Q: What is the target, and what is its site like?

A: It is a putative peptidase from Phenylobacterium. The site spans several strands and adjoining loops, mixing nonpolar side chains with acidic and basic ones.

Q: Here is the target sequence: MTAPVPHSQSLAAPAGDTPDGVDLDQDGRTDLAWPQTLGQRGEDAYGSGAFGASRDGGRRRHNGLDLVAPVGAPIRAPISGIVTRVGQAYAGEPELQFVEITSPTTRYSARVFYVGSSRAPGAQVTAGEIIGRAQDLGRRYASGMTNHVHVEFANHRGAVLDPLAVLPASPRSADT

And here is the starting design, a 64-residue minibinder: QYSKKTQKRIFKRFMKHMIKKYGPGNFSKNYNKFWEDFRKFYEFVIANGGDDDDEDDEEFFKNL

Predicted complex (target, then binder):
Amino acid sequence: MTAPVPHSQSLAAPAGDTPDGVDLDQDGRTDLAWPQTLGQRGEDAYGSGAFGASRDGGRRRHNGLDLVAPVGAPIRAPISGIVTRVGQAYAGEPELQFVEITSPTTRYSARVFYVGSSRAPGAQVTAGEIIGRAQDLGRRYASGMTNHVHVEFANHRGAVLDPLAVLPASPRSADT
Amino acid sequence: QYSKKTQKRIFKRFMKHMIKKYGPGNFSKNYNKFWEDFRKFYEFVIANGGDDDDEDDEEFFKNL
């Protein structure tokens, strides 16, 4: 996956500085939501889950944001739209999948990796609606990686956006 | 000019045909072409009296 290095945190976000469940297209529903609220993946044996974190010894940057998600945890749509793809995160590994959702009004897309989709391509989803359950990264990685989902946002040209510049400001409604 | 409600409705209709034509997961890789095809389809729907039936959609997608 070869995304460009992200700009500063001033990347374009939907409709100005309107966090937290904002109804960007004025259809009476919120258009953005956190896929999981148990916290962001920090540093572990396999690196940091932060957007822009170094990968492959500095040869690449992390194209998304990793959110803590125990195996089987419900995962919610990050954006309202239509499911445009359900695919494999890694070739030949059907037990690690992703879901892509595309907004027809903002033209943003979001991909959530390591989620077993409960929605088919063509399905309409509202932000915050359950789209599947977190899959088990332990099937691919040895111990030491925090189980998580990986969230990417892209604009209408496919340019990668910092999810923290897009998502609402209150991710800490995590349970215990 | 497109209302957001109309855009959403026609986009859902567009996606049904895209999945039928290309199969799931095979159509969103070229973002510029994808959105241009949606623009063309939207204008086709509007030119044919709006979205009150979809009988002509199959002909549109044959030529896409």

How are its variants judged?

A: Structures and outcomes alike are computed predictions, and none rests on a binding measurement. Each step makes one replacement in the best design so far and is compared with that design.

Q: Should aspartate in place of the binder's Phe27 go forward?

A: No; it is predicted to undermine binding. This loop phenylalanine rests against the target's Thr84, and with aspartate the binder cannot be placed reliably. A small, charged group is probably a poor substitute for the nonpolar ring.

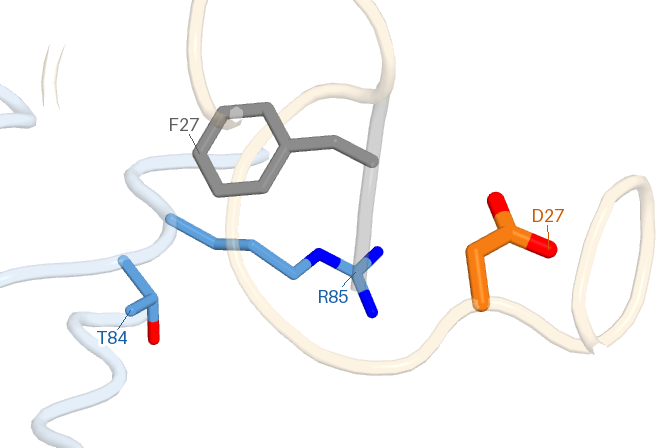
Aspartate in place of Phe27 near target Thr84 and Arg85, with the old side chain gray, the new one orange and target residues blue. Here and below, any dashes link polar atoms that lie close in one sampled model; a bond that most other predictions lack is treated as absent in the text.

Q: What is the expected outcome of phenylalanine in place of Met15?

A: Binding is likely impaired. From the first helix, Met15 touches the target's Ile82 and Thr84. The variant has no dependable modelled position, though a rigid ring may simply be too bulky here.

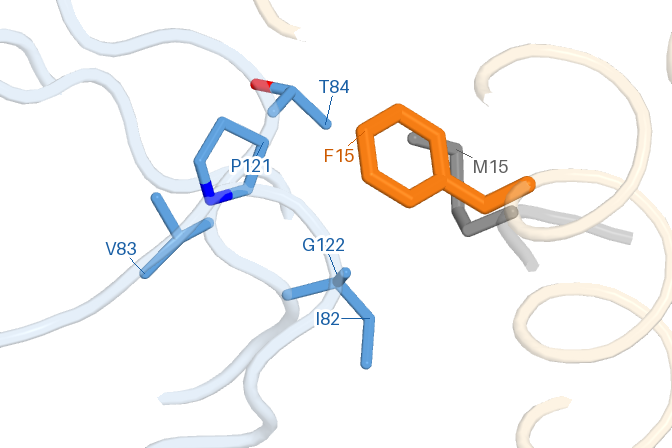
Phenylalanine in place of Met15, near target Ile82, Thr84 and Pro121.

Q: Would aspartate in place of Tyr31 raise or lower binding?

A: Lower it, the prediction says. Tyr31, in the second helix, lies along the target's loop of His156, Arg157 and Gly158. Aspartate leaves the docking uncertain, perhaps because it is too short to cover that loop.

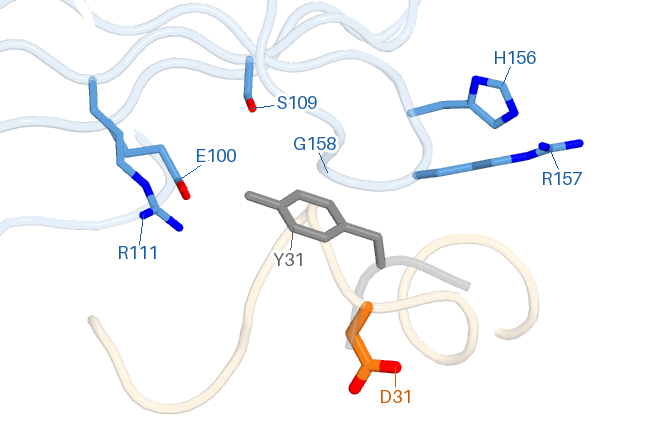
Aspartate in place of Tyr31, near target Glu100, His156, Arg157 and Gly158.

Q: Does glutamine in place of Trp35 leave affinity intact?

A: No, predicted affinity drops. This second-helix tryptophan covers the target's Thr102, Pro104 and Arg107, and no convincing complex emerges with glutamine. The smaller, polar side chain presumably cannot supply the same broad surface.

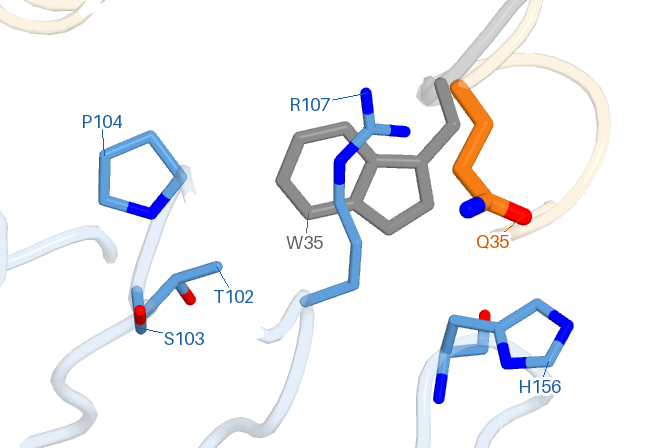
Glutamine in place of Trp35, near target Thr102, Pro104 and Arg107.

Q: Should alanine in place of Lys29 be adopted?

A: No; it seems to weaken modelled binding, and the binder's placement becomes doubtful. This loop lysine only grazes the target's Arg85, so the contacts do not explain the loss.

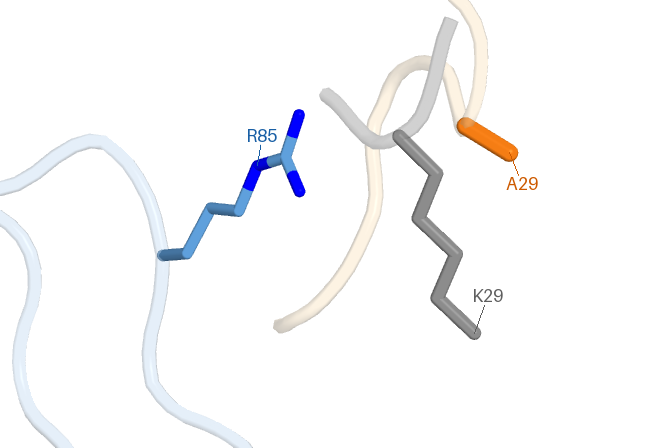
Alanine in place of Lys29, near target Arg85.

Q: What is expected from glutamate in place of Lys8?

A: Predicted binding improves, and the replacement is carried forward. In the first helix, Lys8 forms salt bridges with the target's Asp25 and Asp27. Glutamate instead pairs with the target's Arg29, touches its Pro104 and hydrogen-bonds to its Gln124, while the binder's Lys4 takes over both aspartates. One positive and one negative side chain plausibly suit this mixed-charge loop better than two lysines.

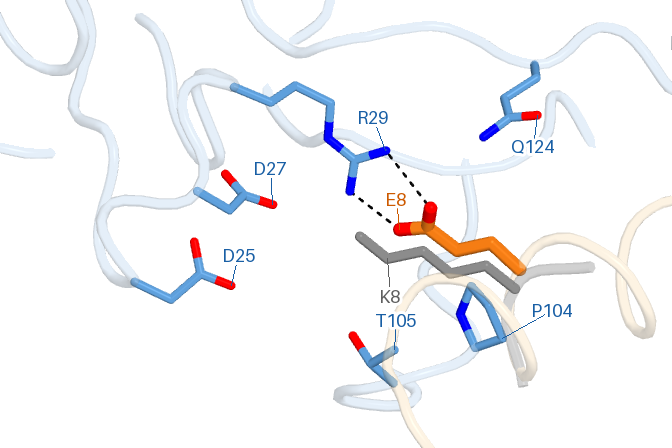
Glutamate in place of Lys8, near target Asp25, Asp27, Arg29 and Gln124.

Q: Would valine in place of Met15 raise or lower binding?

A: It is expected to raise it, so Val15 joins Glu8 in the best design so far. Both methionine and valine meet the target's Ile82 and Thr84, so the contacts alone give no reason. Compact valine may fit more easily, with less flexibility to lose on binding.

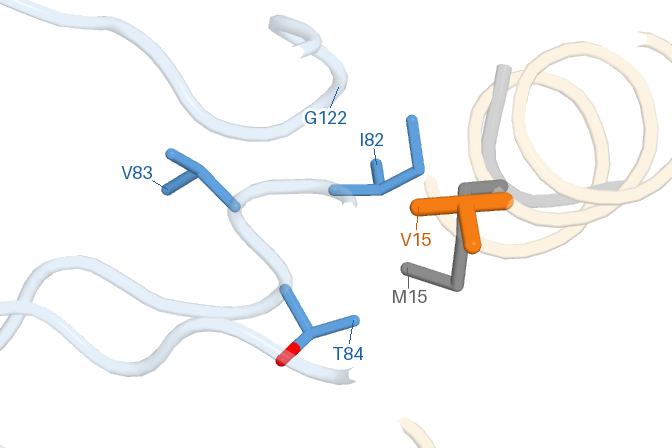
Valine in place of Met15, near target Ile82 and Thr84.

Q: Does lysine in place of Tyr31 preserve affinity?

A: Yes, computed affinity is about the same, and tyrosine stays. Lysine keeps contact with the target's Arg157 and trades its His156 and Gly158 for a salt bridge to its Glu100. The binder's Glu8 also loses its hydrogen bond. Gains and losses apparently balance, and the nearby Glu100 may help explain why aspartate fares worse here.

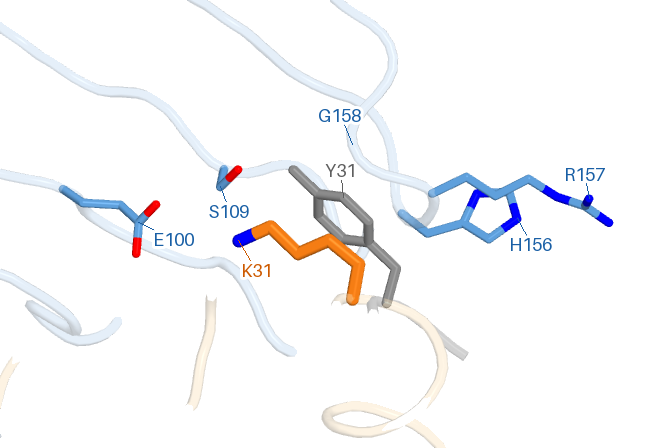
Lysine in place of Tyr31, near target Glu100, His156 and Arg157.

Q: Should leucine in place of Val15 go forward?

A: No; it is predicted to undermine binding severely. Leucine keeps the target's Thr84 but loses its Ile82. The binder's Ile19 and Phe27 also part from target Pro121 and Thr84, respectively, although its Phe11 gains Thr84. Leucine branches farther from the backbone than valine and may push the helix out of position.

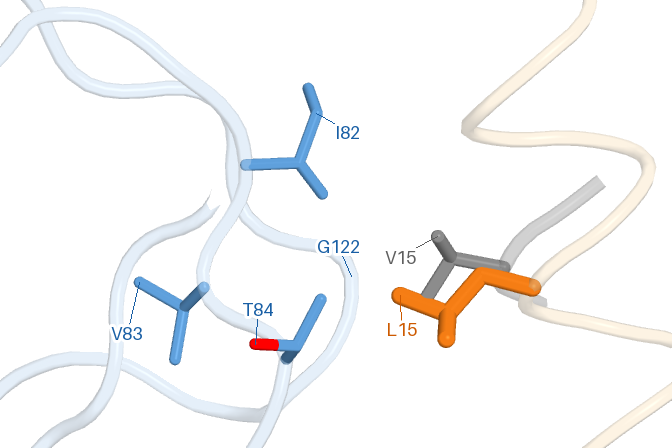
Leucine in place of Val15, near target Ile82 and Thr84.

Q: What is the expected outcome of lysine in place of Glu8?

A: Binding is likely impaired. Lysine gives up the hydrogen bond to the target's Gln124 and regains its Asp25 and Asp27, but the binder's Lys4 loses salt bridges to target Asp27 and Asp31. The two lysines appear to compete for one acidic patch.

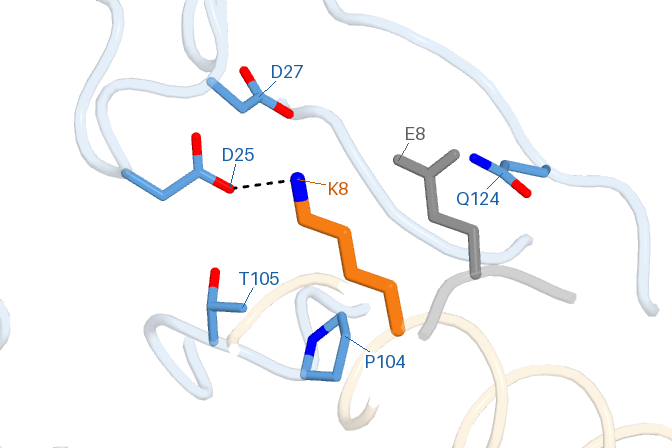
Lysine in place of Glu8, near target Asp25, Asp27 and Gln124.

Q: Would valine in place of Glu8 raise or lower binding?

A: Neither; predicted binding hardly moves, and glutamate stays. Valine leans against the target's Gln124 without the hydrogen bond, and the binder's Phe11 picks up target Thr84. This suggests that position 8 does not need a negative charge.

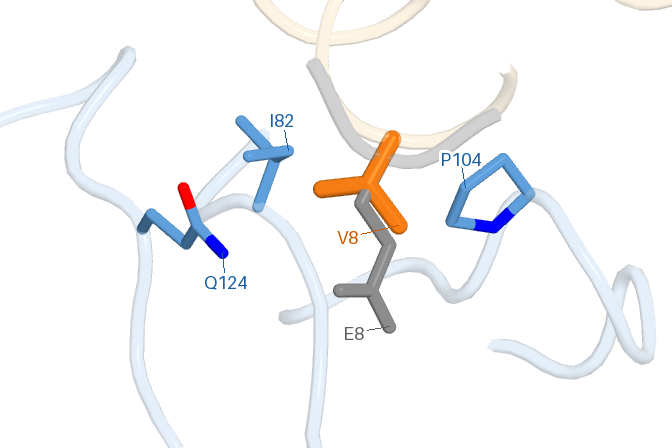
Valine in place of Glu8, near target Ile82, Pro104 and Gln124.

Q: Does glutamate in place of Lys4 leave affinity intact?

A: No, modelled affinity falls. Lys4, early in the first helix, forms salt bridges with the target's Asp27 and Asp31. Glutamate still touches the target's Thr105, but loses those bridges and sits close to its Asp25, where like charges probably repel.

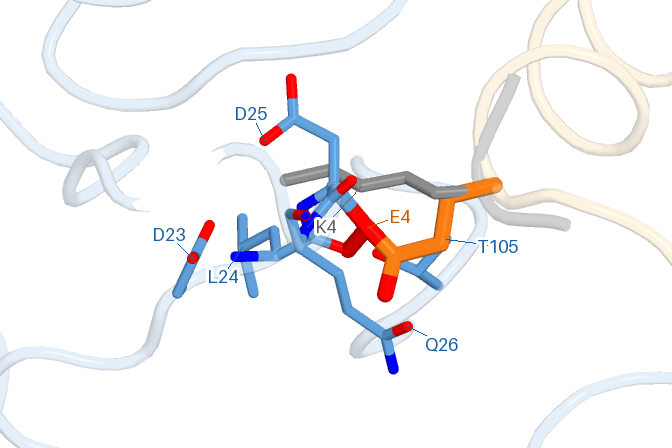
Glutamate in place of Lys4, near target Asp23, Asp25 and Thr105.

Q: Should methionine in place of Phe11 be adopted?

A: Yes; it is predicted to boost binding greatly, and it is kept alongside Glu8 and Val15. From the first helix, either side chain meets the target's Ile82, Thr102 and Pro104, but flexible methionine may let the binder settle more closely. The binder's Gln7 now reaches target Pro104, its Glu8 reaches target Gly81, and its Ser28 hydrogen-bonds to target Arg85. Meanwhile, its Val15 and Phe27 leave target Thr84.

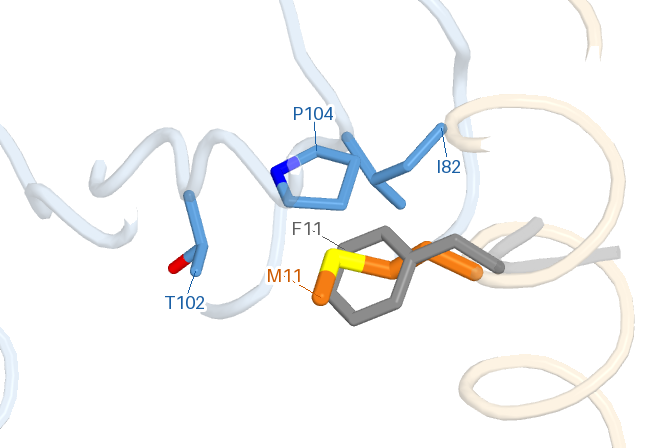
Methionine in place of Phe11, near target Ile82, Thr102 and Pro104.

Q: What is expected from aspartate in place of Gly25?

A: Predicted binding is comparable, so glycine stays. Either loop residue merely brushes the target's Arg85, with no salt bridge forming. The binder's Phe27 regains target Thr84 and its Tyr31 hydrogen-bonds to target Arg111, without evident net benefit.

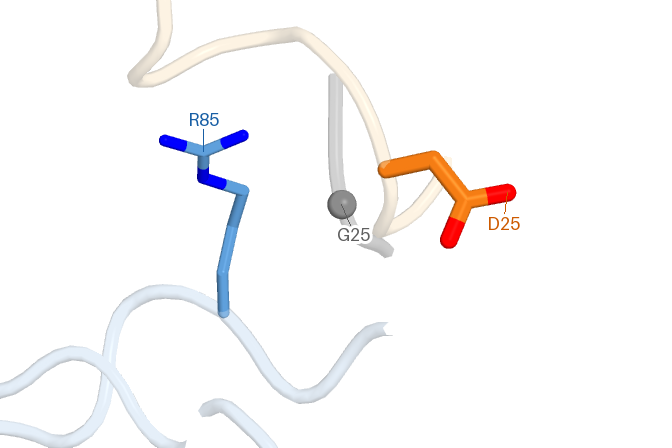
Aspartate in place of Gly25, near target Arg85.

Q: Would proline in place of Ser28 raise or lower binding?

A: It is expected to lower it. This loop serine hydrogen-bonds to the target's Arg85 and Glu100, whereas proline makes only a backbone hydrogen bond to Arg85. Losing the hydroxyl, or stiffening the loop, may outweigh a new contact between the binder's Lys5 and target Arg29.

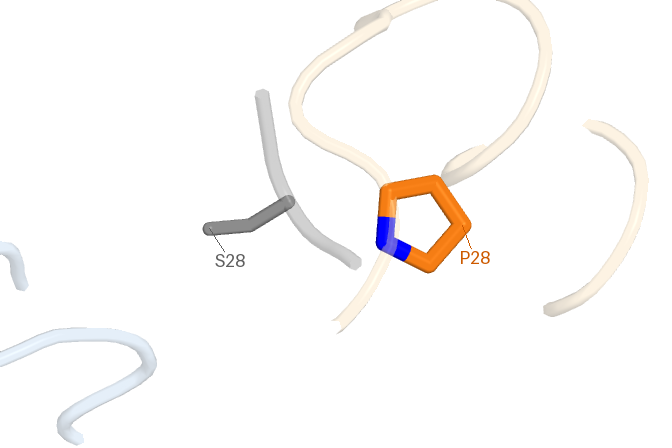
Proline in place of Ser28, with no target residue close enough to be drawn.

Q: With Met11 present, does leucine in place of Val15 preserve affinity?

A: No, predicted affinity drops sharply. Position 15 shifts from the target's Ile82 to its Thr84. The binder's Glu8, Ile19 and Lys29 lose target Gly81, Pro121 and Arg85, respectively, and new hydrogen bonds to target Arg85 and Arg111 do not compensate. Leucine's shape seems unsuitable beside either Phe11 or Met11.

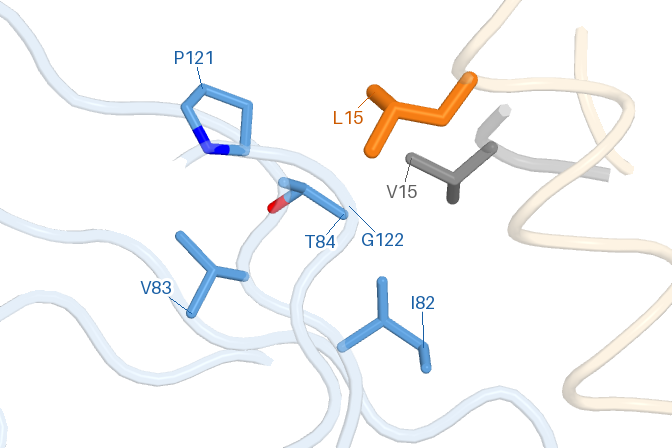
Leucine in place of Val15, near target Ile82, Thr84 and Pro121.

Q: Should isoleucine in place of Glu8 go forward?

A: It is optional; computed binding seems unaffected, and glutamate is retained. Isoleucine still touches the target's Pro104 and Gln124, but loses the hydrogen bond, the salt bridge to its Arg29, and contact with its Ser80 and Gly81. As with valine, nonpolar contact apparently serves about as well.

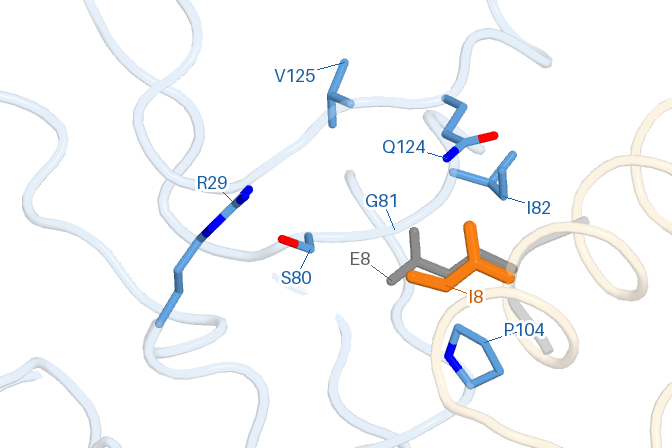
Isoleucine in place of Glu8, near target Arg29, Pro104 and Gln124.

Q: What is the expected outcome of arginine in place of Met11?

A: Predicted binding is badly impaired. Methionine nestles among the target's Ile82, Thr102 and Pro104, while the arginine variant finds no trustworthy arrangement. Burying a charge against this largely nonpolar patch is probably costly.

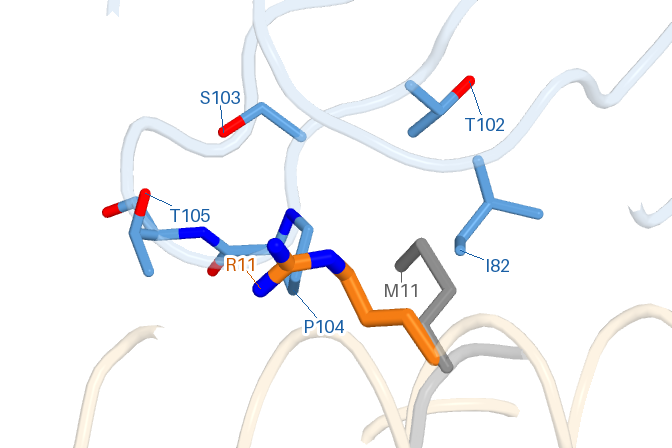
Arginine in place of Met11, near target Ile82, Thr102 and Pro104.

Q: Would tyrosine in place of Glu8 raise or lower binding?

A: Lower it, according to the prediction. Tyrosine hydrogen-bonds to the backbone of the target's Ser80 and reaches its Thr105, but forfeits the polar links to its Arg29 and Gln124. Isoleucine lacks those links too, so bulk is the likelier cause. In keeping with that, the binder's Tyr31 and Phe38 lose target Ala154 and Pro104, respectively.

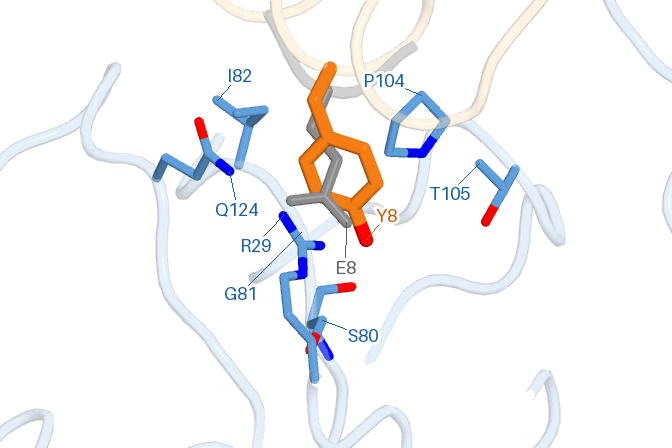
Tyrosine in place of Glu8, near target Arg29, Ser80, Thr105 and Gln124.

Q: Which design is best overall?

A: The one with glutamate in place of Lys8, methionine in place of Phe11 and valine in place of Met15. It is predicted to bind far better than the start, and its interface is modelled with confidence.

Its sequence is: QYSKKTQERIMKRFVKHMIKKYGPGNFSKNYNKFWEDFRKFYEFVIANGGDDDDEDDEEFFKNL

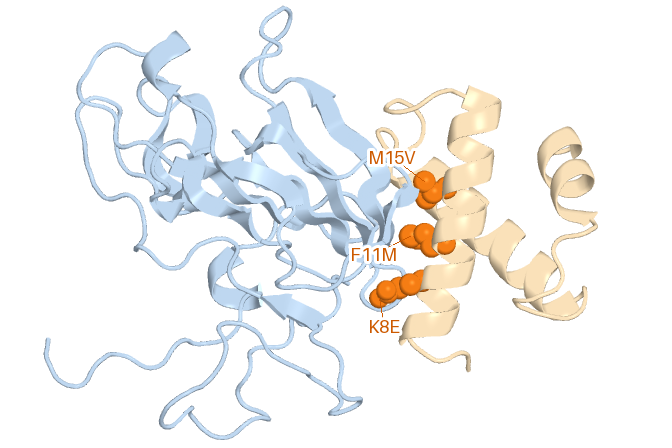
The whole final complex, with the target pale blue, the binder pale orange and side chains that differ from the start as orange spheres.

Q: What does this target want from a binder?

A: The predictions favor well-fitted nonpolar side chains over the target's Ile82, Thr102 and Pro104: flexible methionine at binder position 11, compact valine at 15 and broad tryptophan at 35. Around that core, they favor lysine at 4 facing the target's aspartates, and glutamate, valine or isoleucine at 8. Serine at 28 supplies hydrogen bonds to target Arg85 and Glu100, and either tyrosine or lysine serves at 31. The binder's Phe27 and Lys29 also seem worth keeping, although their contacts are modest.

They disfavor arginine at 11 and leucine at 15 most strongly. They also argue against phenylalanine at either position, lysine or tyrosine at 8, proline at 28, glutamine at 35, and acidic side chains at 4, 27 or 31.